Biochemist: The target is an SseB protein C-terminal domain-containing protein from Gammaproteobacteria.

Target sequence: MNDVQLLLSAQRAMLFNISPKFRMISIDVDRAGVLQVLVIISSEVDEEEKDLMYSFAGEIEGDYSEILSTNVEFLVNCDDINLIPRLPKIVFSLYQ

Starting minibinder: GKYTVAEEVGDDPSKARAYFEYDEEDDTYILTYLFAEDEDNAELVAHLFEEAEEESEDTLILKSLSGSQEAEVDGDTLTVEINGRTLTLTRVN

The predicted pose of the binder on its target:
């Protein structure tokens, strides 16, 4: 799995799975084969909103056998987008 | 409706990938596009819009909190210029 394959999978997976509360989504596939997903949110999300990101992660995991499990974390952070924490691959951001 | 760039080529970095989609649940529109210099140097960009207004039969105005983006419509084709690039998307059923 290369960057193009991963990002194309993420591009497909994020459609229909984005809440207006999401400020940034970033990902990394670590050495243990875990798809790490960090979701920066403007305010606390409910279970339906969390399920959007569980579905997002599951769709990517389903595309590649190298991905053995997923981990999704939500962090409330309203700082300037340039100051917030992120994983190596940003796949969604509110700002252009 | 949905728009896509017509071709997906995993190892061809010269071909852009773009999607424009309406999310009925949130009443929002998402434009995504991928740039790749090669298979290990790629970047995905996404823009969310809260409104899409038909200004005329040939023009769609995509509105976000940060501003507006004009898109040209010609039949099943949507054309948008963004970040110095021209993206051409064809509607899918």
């Amino acid at each position: 799995m290369n960057d193009v394959q991963l990002l194309l999978s993420a591009q497909r997976a994020m459609l229909f799975n984005i809440s207006p509360k999401f400020r940034m989504i970033s990902i990394d596939v670590d050495r243990a084969g875990v798809l790490q997903v960090l979701v920066i949110i403007s305010s606390e999300v409910d279970e339906e909103e969390k399920d959007l990101m569980y579905s997002f992660a599951g769709e990517i995991e389903g595309d590649y056998s190298e991905i053995l499990s997923t981990n999704v974390e939500f962090l409330v952070n309203c700082d300037d987008i340039n100051l917030i924490p992120r994983l190596p691959k940003i796949v969604f951001s509110l700002y252009q | 409706g949905k728009y896509t760039v017509a071709e997906e080529v995993g190892d061809d970095p010269s071909k852009a990938r773009a999607y424009f989609e309406y999310d009925e649940e949130d009443d929002t529109y998402i434009l995504t596009y991928l740039f790749a210099e090669d298979e290990d140097n790629a970047e995905l960009v996404a823009h969310l819009f809260e409104e899409a207004e038909e200004e005329s039969e040939d023009t769609l105005i995509l509105k976000s909190l940060s501003g507006s983006q004009e898109a040209e419509v010609d039949g099943d084709t949507l054309t948008v210029e963004i970040n110095g690039r021209t993206l051409t998307l064809t509607r899918v059923n």

Structural biologist: All structures and binding effects here are computed predictions, not measurements.

Biochemist: How would binding shift if the binder took on E8Y?

Structural biologist: It is predicted to weaken. On the binder's first strand, neither Glu8 nor its replacement steadily touches the target, so contacts don't explain the loss.

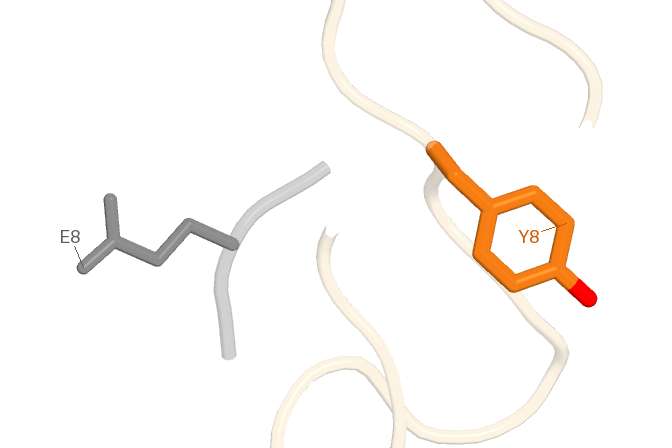
E8Y, with the old binder overlaid on the new pose: old side chain gray, new orange, and target residues blue, though none is close enough to draw here. Dashes in these pictures mark polar contacts in a single prediction; the description keeps to bonds found in a majority of the models.

Biochemist: Give me a call on A42Y: keep, cut, or indifferent?

Structural biologist: Cut; predicted binding worsens sharply. Ala42, on the binder's fourth strand, nestles against target Asp3 and Val4. The mutant has no reliable docked structure, probably because the ring cannot fit there.

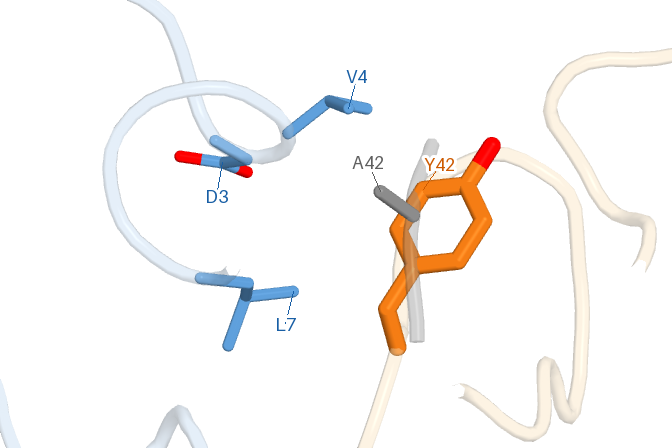
A42Y beside target Asp3, Val4 and Leu7.

Biochemist: Is E39S affinity-enhancing, affinity-reducing, or affinity-neutral?

Structural biologist: Neutral, as modelled. Serine in this binder loop loses glutamate's hydrogen bond to target Asn2 but still touches it. The backbone hydrogen bonds to target Asp3 and Val4 survive, and may matter more.

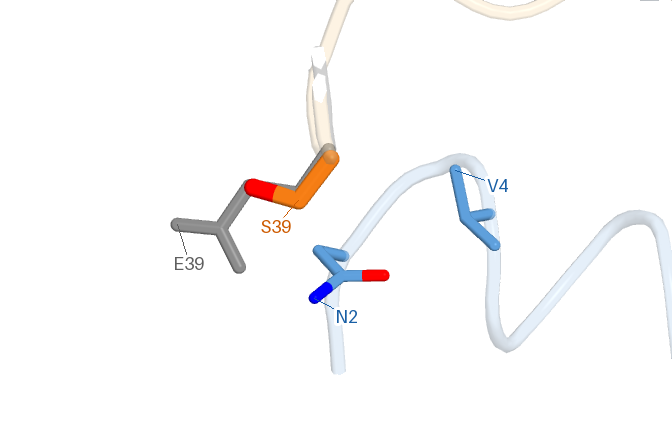
E39S with target Asn2 and Val4.

Biochemist: With D26F, does the binder hold on any differently?

Structural biologist: Yes, it is predicted to hold far better, and this mutant becomes the template for further swaps. The binder's loop residue Asp26 touches only target Pro20, whereas phenylalanine reaches Ile18, Ser19, Pro20 and Leu52. Covering that largely nonpolar patch plausibly explains the gain. Binder Tyr19 also gains a hydrogen bond to the target's Gln11 backbone, and binder Asp23 meets target Phe16.

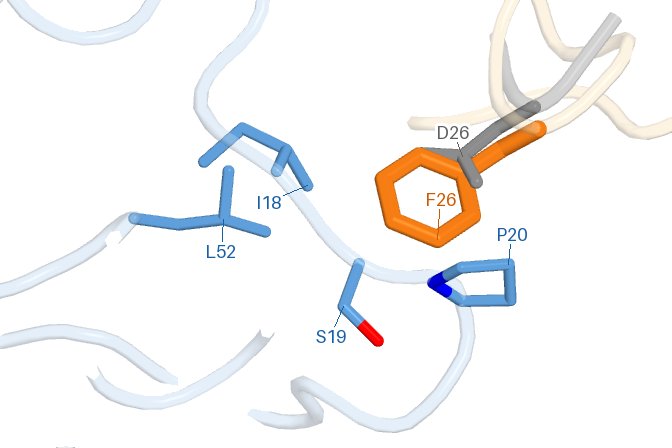
D26F with target Ile18, Ser19, Pro20 and Leu52.

Biochemist: Does the E25K mutant bind more tightly than the template?

Structural biologist: No, computed binding is essentially unchanged. The binder's loop residue Glu25 lies near target Glu48, and lysine turns that repulsive pairing into a salt bridge. Water may screen the benefit.

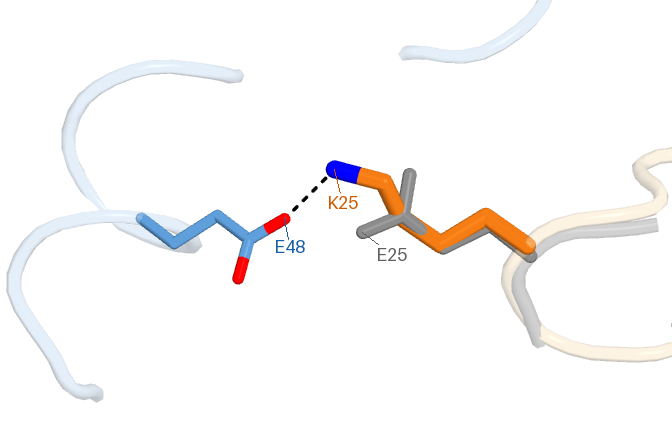
E25K with target Glu48.

Biochemist: How would binding shift with L34N?

Structural biologist: It is expected to weaken greatly. Leu34, on the binder's third strand, rests against target helix residues Leu7 and Leu8. Polar asparagine probably suits them poorly, and no dependable complex emerges.

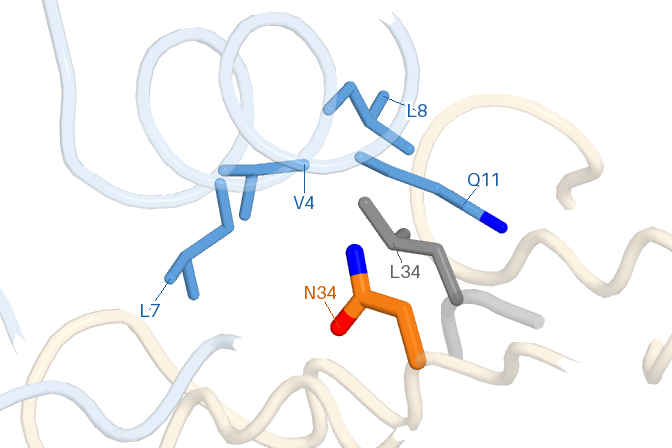
L34N with target Val4, Leu7, Leu8 and Gln11.

Biochemist: Your call on T32H?

Structural biologist: Cut; modelled binding is much worse. Thr32, on the same binder strand, hydrogen-bonds to target Gln11. Histidine also bonds to Gln11 and presses against it and target Met14. However, binder Tyr19 loses its bond to the Gln11 backbone, and binder Glu21 loses target Phe16. The larger side chain may displace its neighbours.

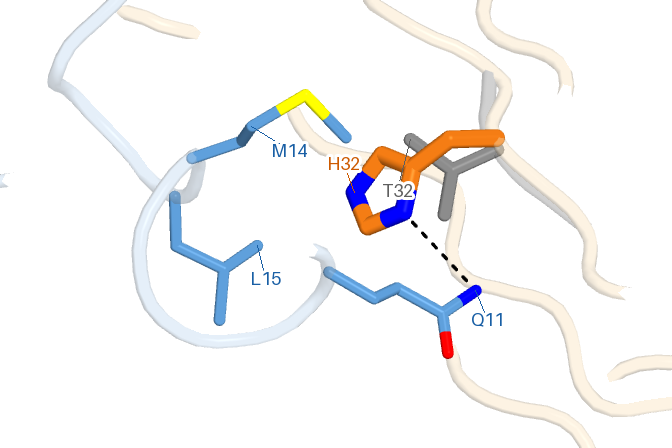
T32H with target Gln11, Met14 and Leu15.

Biochemist: How would you categorise F26W?

Structural biologist: As affinity-neutral in the prediction. Tryptophan still covers target Ser19, Pro20 and Leu52, trading Ile18 for Glu49. Either aromatic seems to serve, and the template retains phenylalanine.

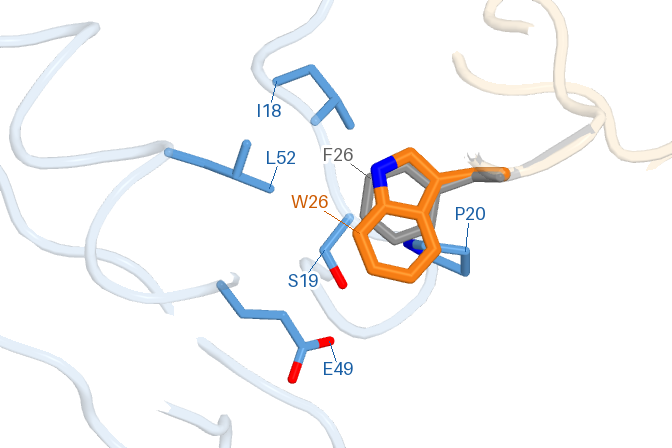
F26W with target Ile18, Ser19, Pro20, Glu49 and Leu52.

Biochemist: Does Y22W change the binder's hold?

Structural biologist: Yes, its predicted hold is far weaker. Both residues only graze target Phe16 from the binder's second strand. Binder Tyr19 loses its bond to the target's Gln11 backbone, so the damage may be indirect.

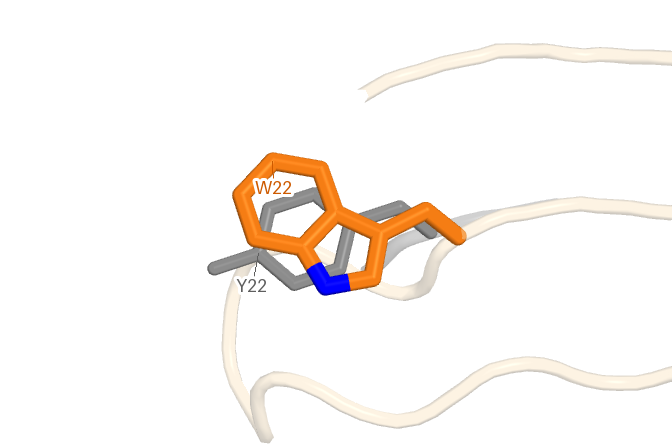
Y22W, with no target residue near enough to draw.

Biochemist: Does N41F bind more tightly than the template?

Structural biologist: No; computed binding is much weaker. Asn41, on the binder's fourth strand, brushes target Asp3, while phenylalanine makes no lasting contact. Binder Glu39 loses its backbone bond to target Val4, and binder Asp40 no longer sits near target Asp3, suggesting the adjoining loop shifts.

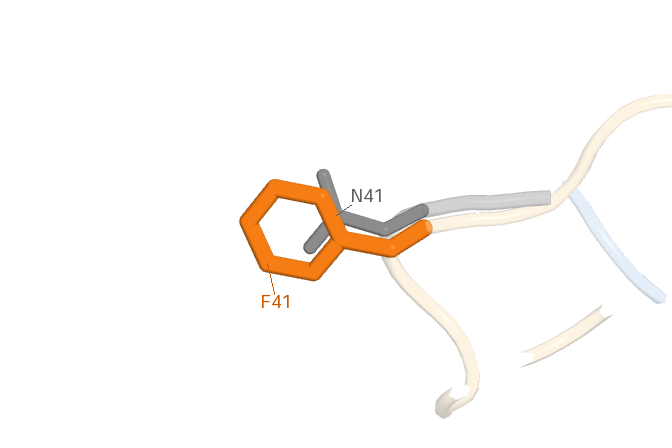
N41F, with no target residue within drawing range.

Biochemist: How would binding shift with L48E?

Structural biologist: Hardly at all, by prediction. Both residues lie against target Phe92 from the binder's fourth strand. Glutamate's nonpolar stem may stand in for leucine.

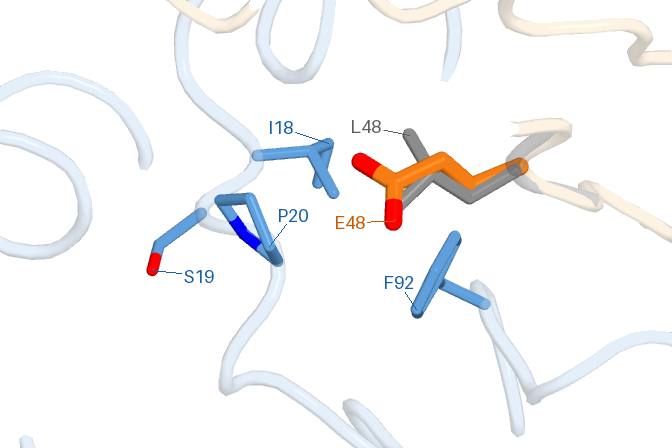
L48E with target Ile18, Ser19, Pro20 and Phe92.

Biochemist: R17H: keep, cut, or indifferent?

Structural biologist: Keep; predicted binding improves, and the template now carries R17H/D26F. In this binder loop, both residues touch target Leu8 and hydrogen-bond through their backbone to target Gln11, so local contacts don't explain the gain. Elsewhere, binder Ile82 now meets target Tyr95, perhaps reflecting a subtly different seating.

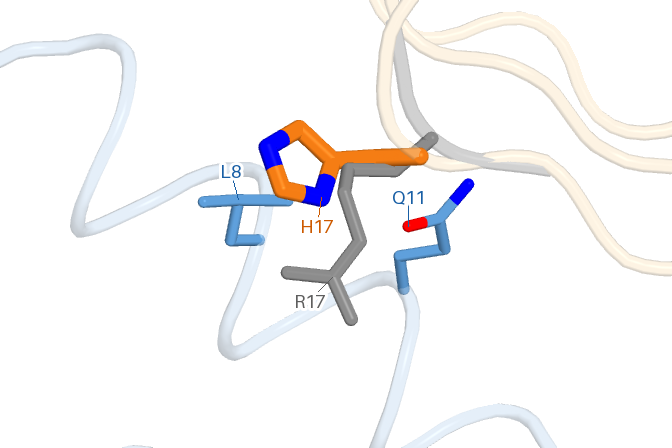
R17H with target Leu8 and Gln11.

Biochemist: Which category does L87A fall into?

Structural biologist: Affinity-neutral, as computed. Neither residue steadily contacts the target from the binder's eighth strand. Target Tyr95 loses a hydrogen bond from binder Gln69 and contact with binder Ile82, but binder Asp40 leaves the like-charged target Asp3, which may compensate.

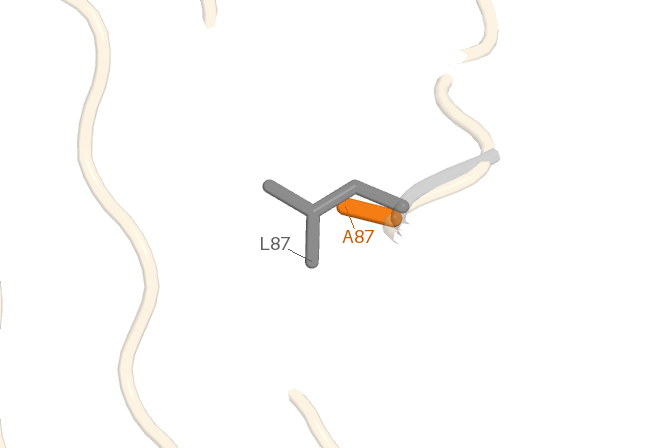
L87A, with no target residue close enough to show.

Biochemist: If we swap in D23N, is the hold any different?

Structural biologist: Yes, the modelled hold weakens greatly. Asp23, on the binder's second strand, sits against target Phe16, whereas asparagine only skims Phe16, Asn17 and Ile18. Binder Ile30 and Ser64 also lose target Met14 and Tyr95, respectively. With size nearly unchanged, charge or hydrogen bonding may be responsible.

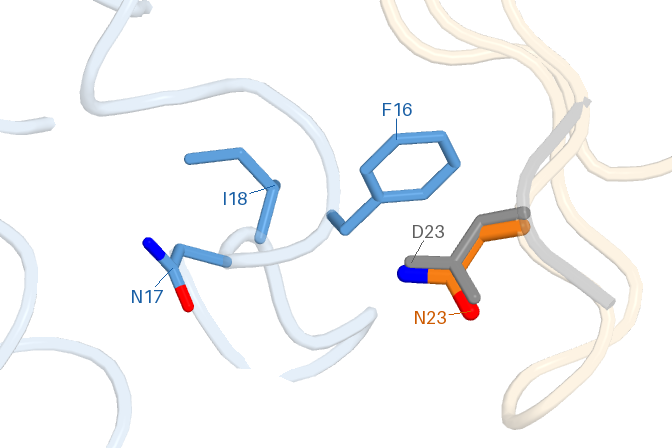
D23N with target Phe16, Asn17 and Ile18.

Biochemist: Does the F49V mutant bind more tightly?

Structural biologist: No; binding is predicted to be far weaker. Phe49, on the binder's fourth strand, leans on target Tyr95. With valine, the binder cannot be placed with confidence, perhaps because a short, branched side chain cannot replace that aromatic contact.

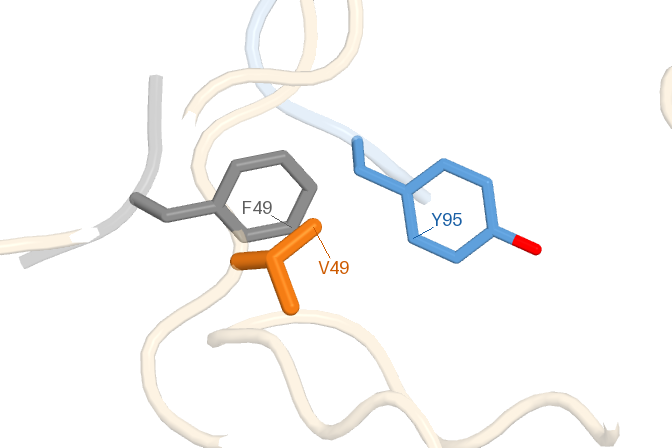
F49V with target Tyr95.

Biochemist: How would E25K shift binding on the present template?

Structural biologist: No real shift is expected. Binder Glu25 now has no steady partner, and lysine only grazes target Glu48 and Leu52. Binder Ile30 and Ile82 lose target Met14 and Tyr95, respectively, at little apparent cost.

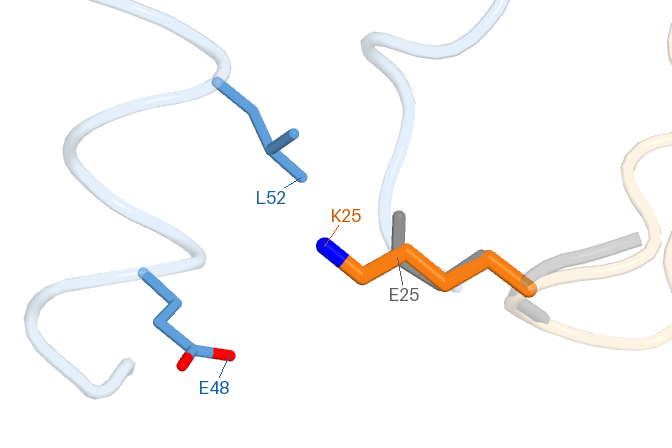
E25K with target Glu48 and Leu52.

Biochemist: What is your call on E21Q?

Structural biologist: Cut; predicted binding worsens. Both residues contact target Leu15 and Phe16 from the binder's second strand. Binder Gln69 and Ile82 let go of target Tyr95, but L87A tolerates similar losses, so the cause is unclear.

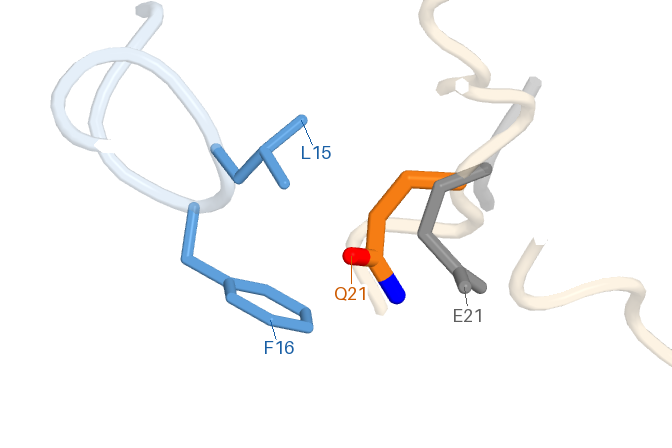
E21Q with target Leu15 and Phe16.

Biochemist: Which design comes out best?

Structural biologist: R17H/D26F, which has a confidently modelled interface and is predicted to bind far better than the starting binder.

Its sequence: GKYTVAEEVGDDPSKAHAYFEYDEEFDTYILTYLFAEDEDNAELVAHLFEEAEEESEDTLILKSLSGSQEAEVDGDTLTVEINGRTLTLTRVN

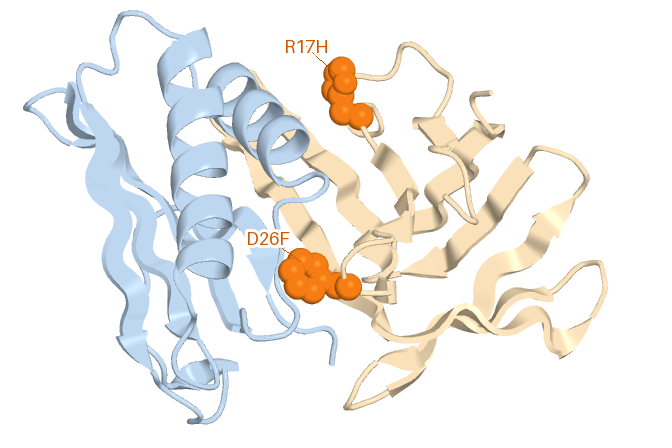
The whole final complex, target pale blue and binder pale orange, with the R17H/D26F side chains as orange spheres.

Biochemist: What does this target want from a binder?

Structural biologist: The predictions favor an aromatic at binder position 26, phenylalanine or tryptophan, over target Pro20 and Leu52, and histidine over arginine at binder position 17. Along the target helix, they favor the binder's small Ala42, nonpolar Leu34 and compact, hydrogen-bonding Thr32. Binder Tyr19 and Leu44 also line that helix, though no swap tests them. Binder Phe49 suits target Tyr95, and near target Phe16 the binder's acidic Glu21 and Asp23 fare better than their amides.

Binder positions 25, 39, 48 and 87 tolerate the swaps tried, without benefit. The predictions argue against extra bulk at binder positions 22, 32, 41 and 42, tyrosine at 8, a polar residue at 34, and losing the ring at 49.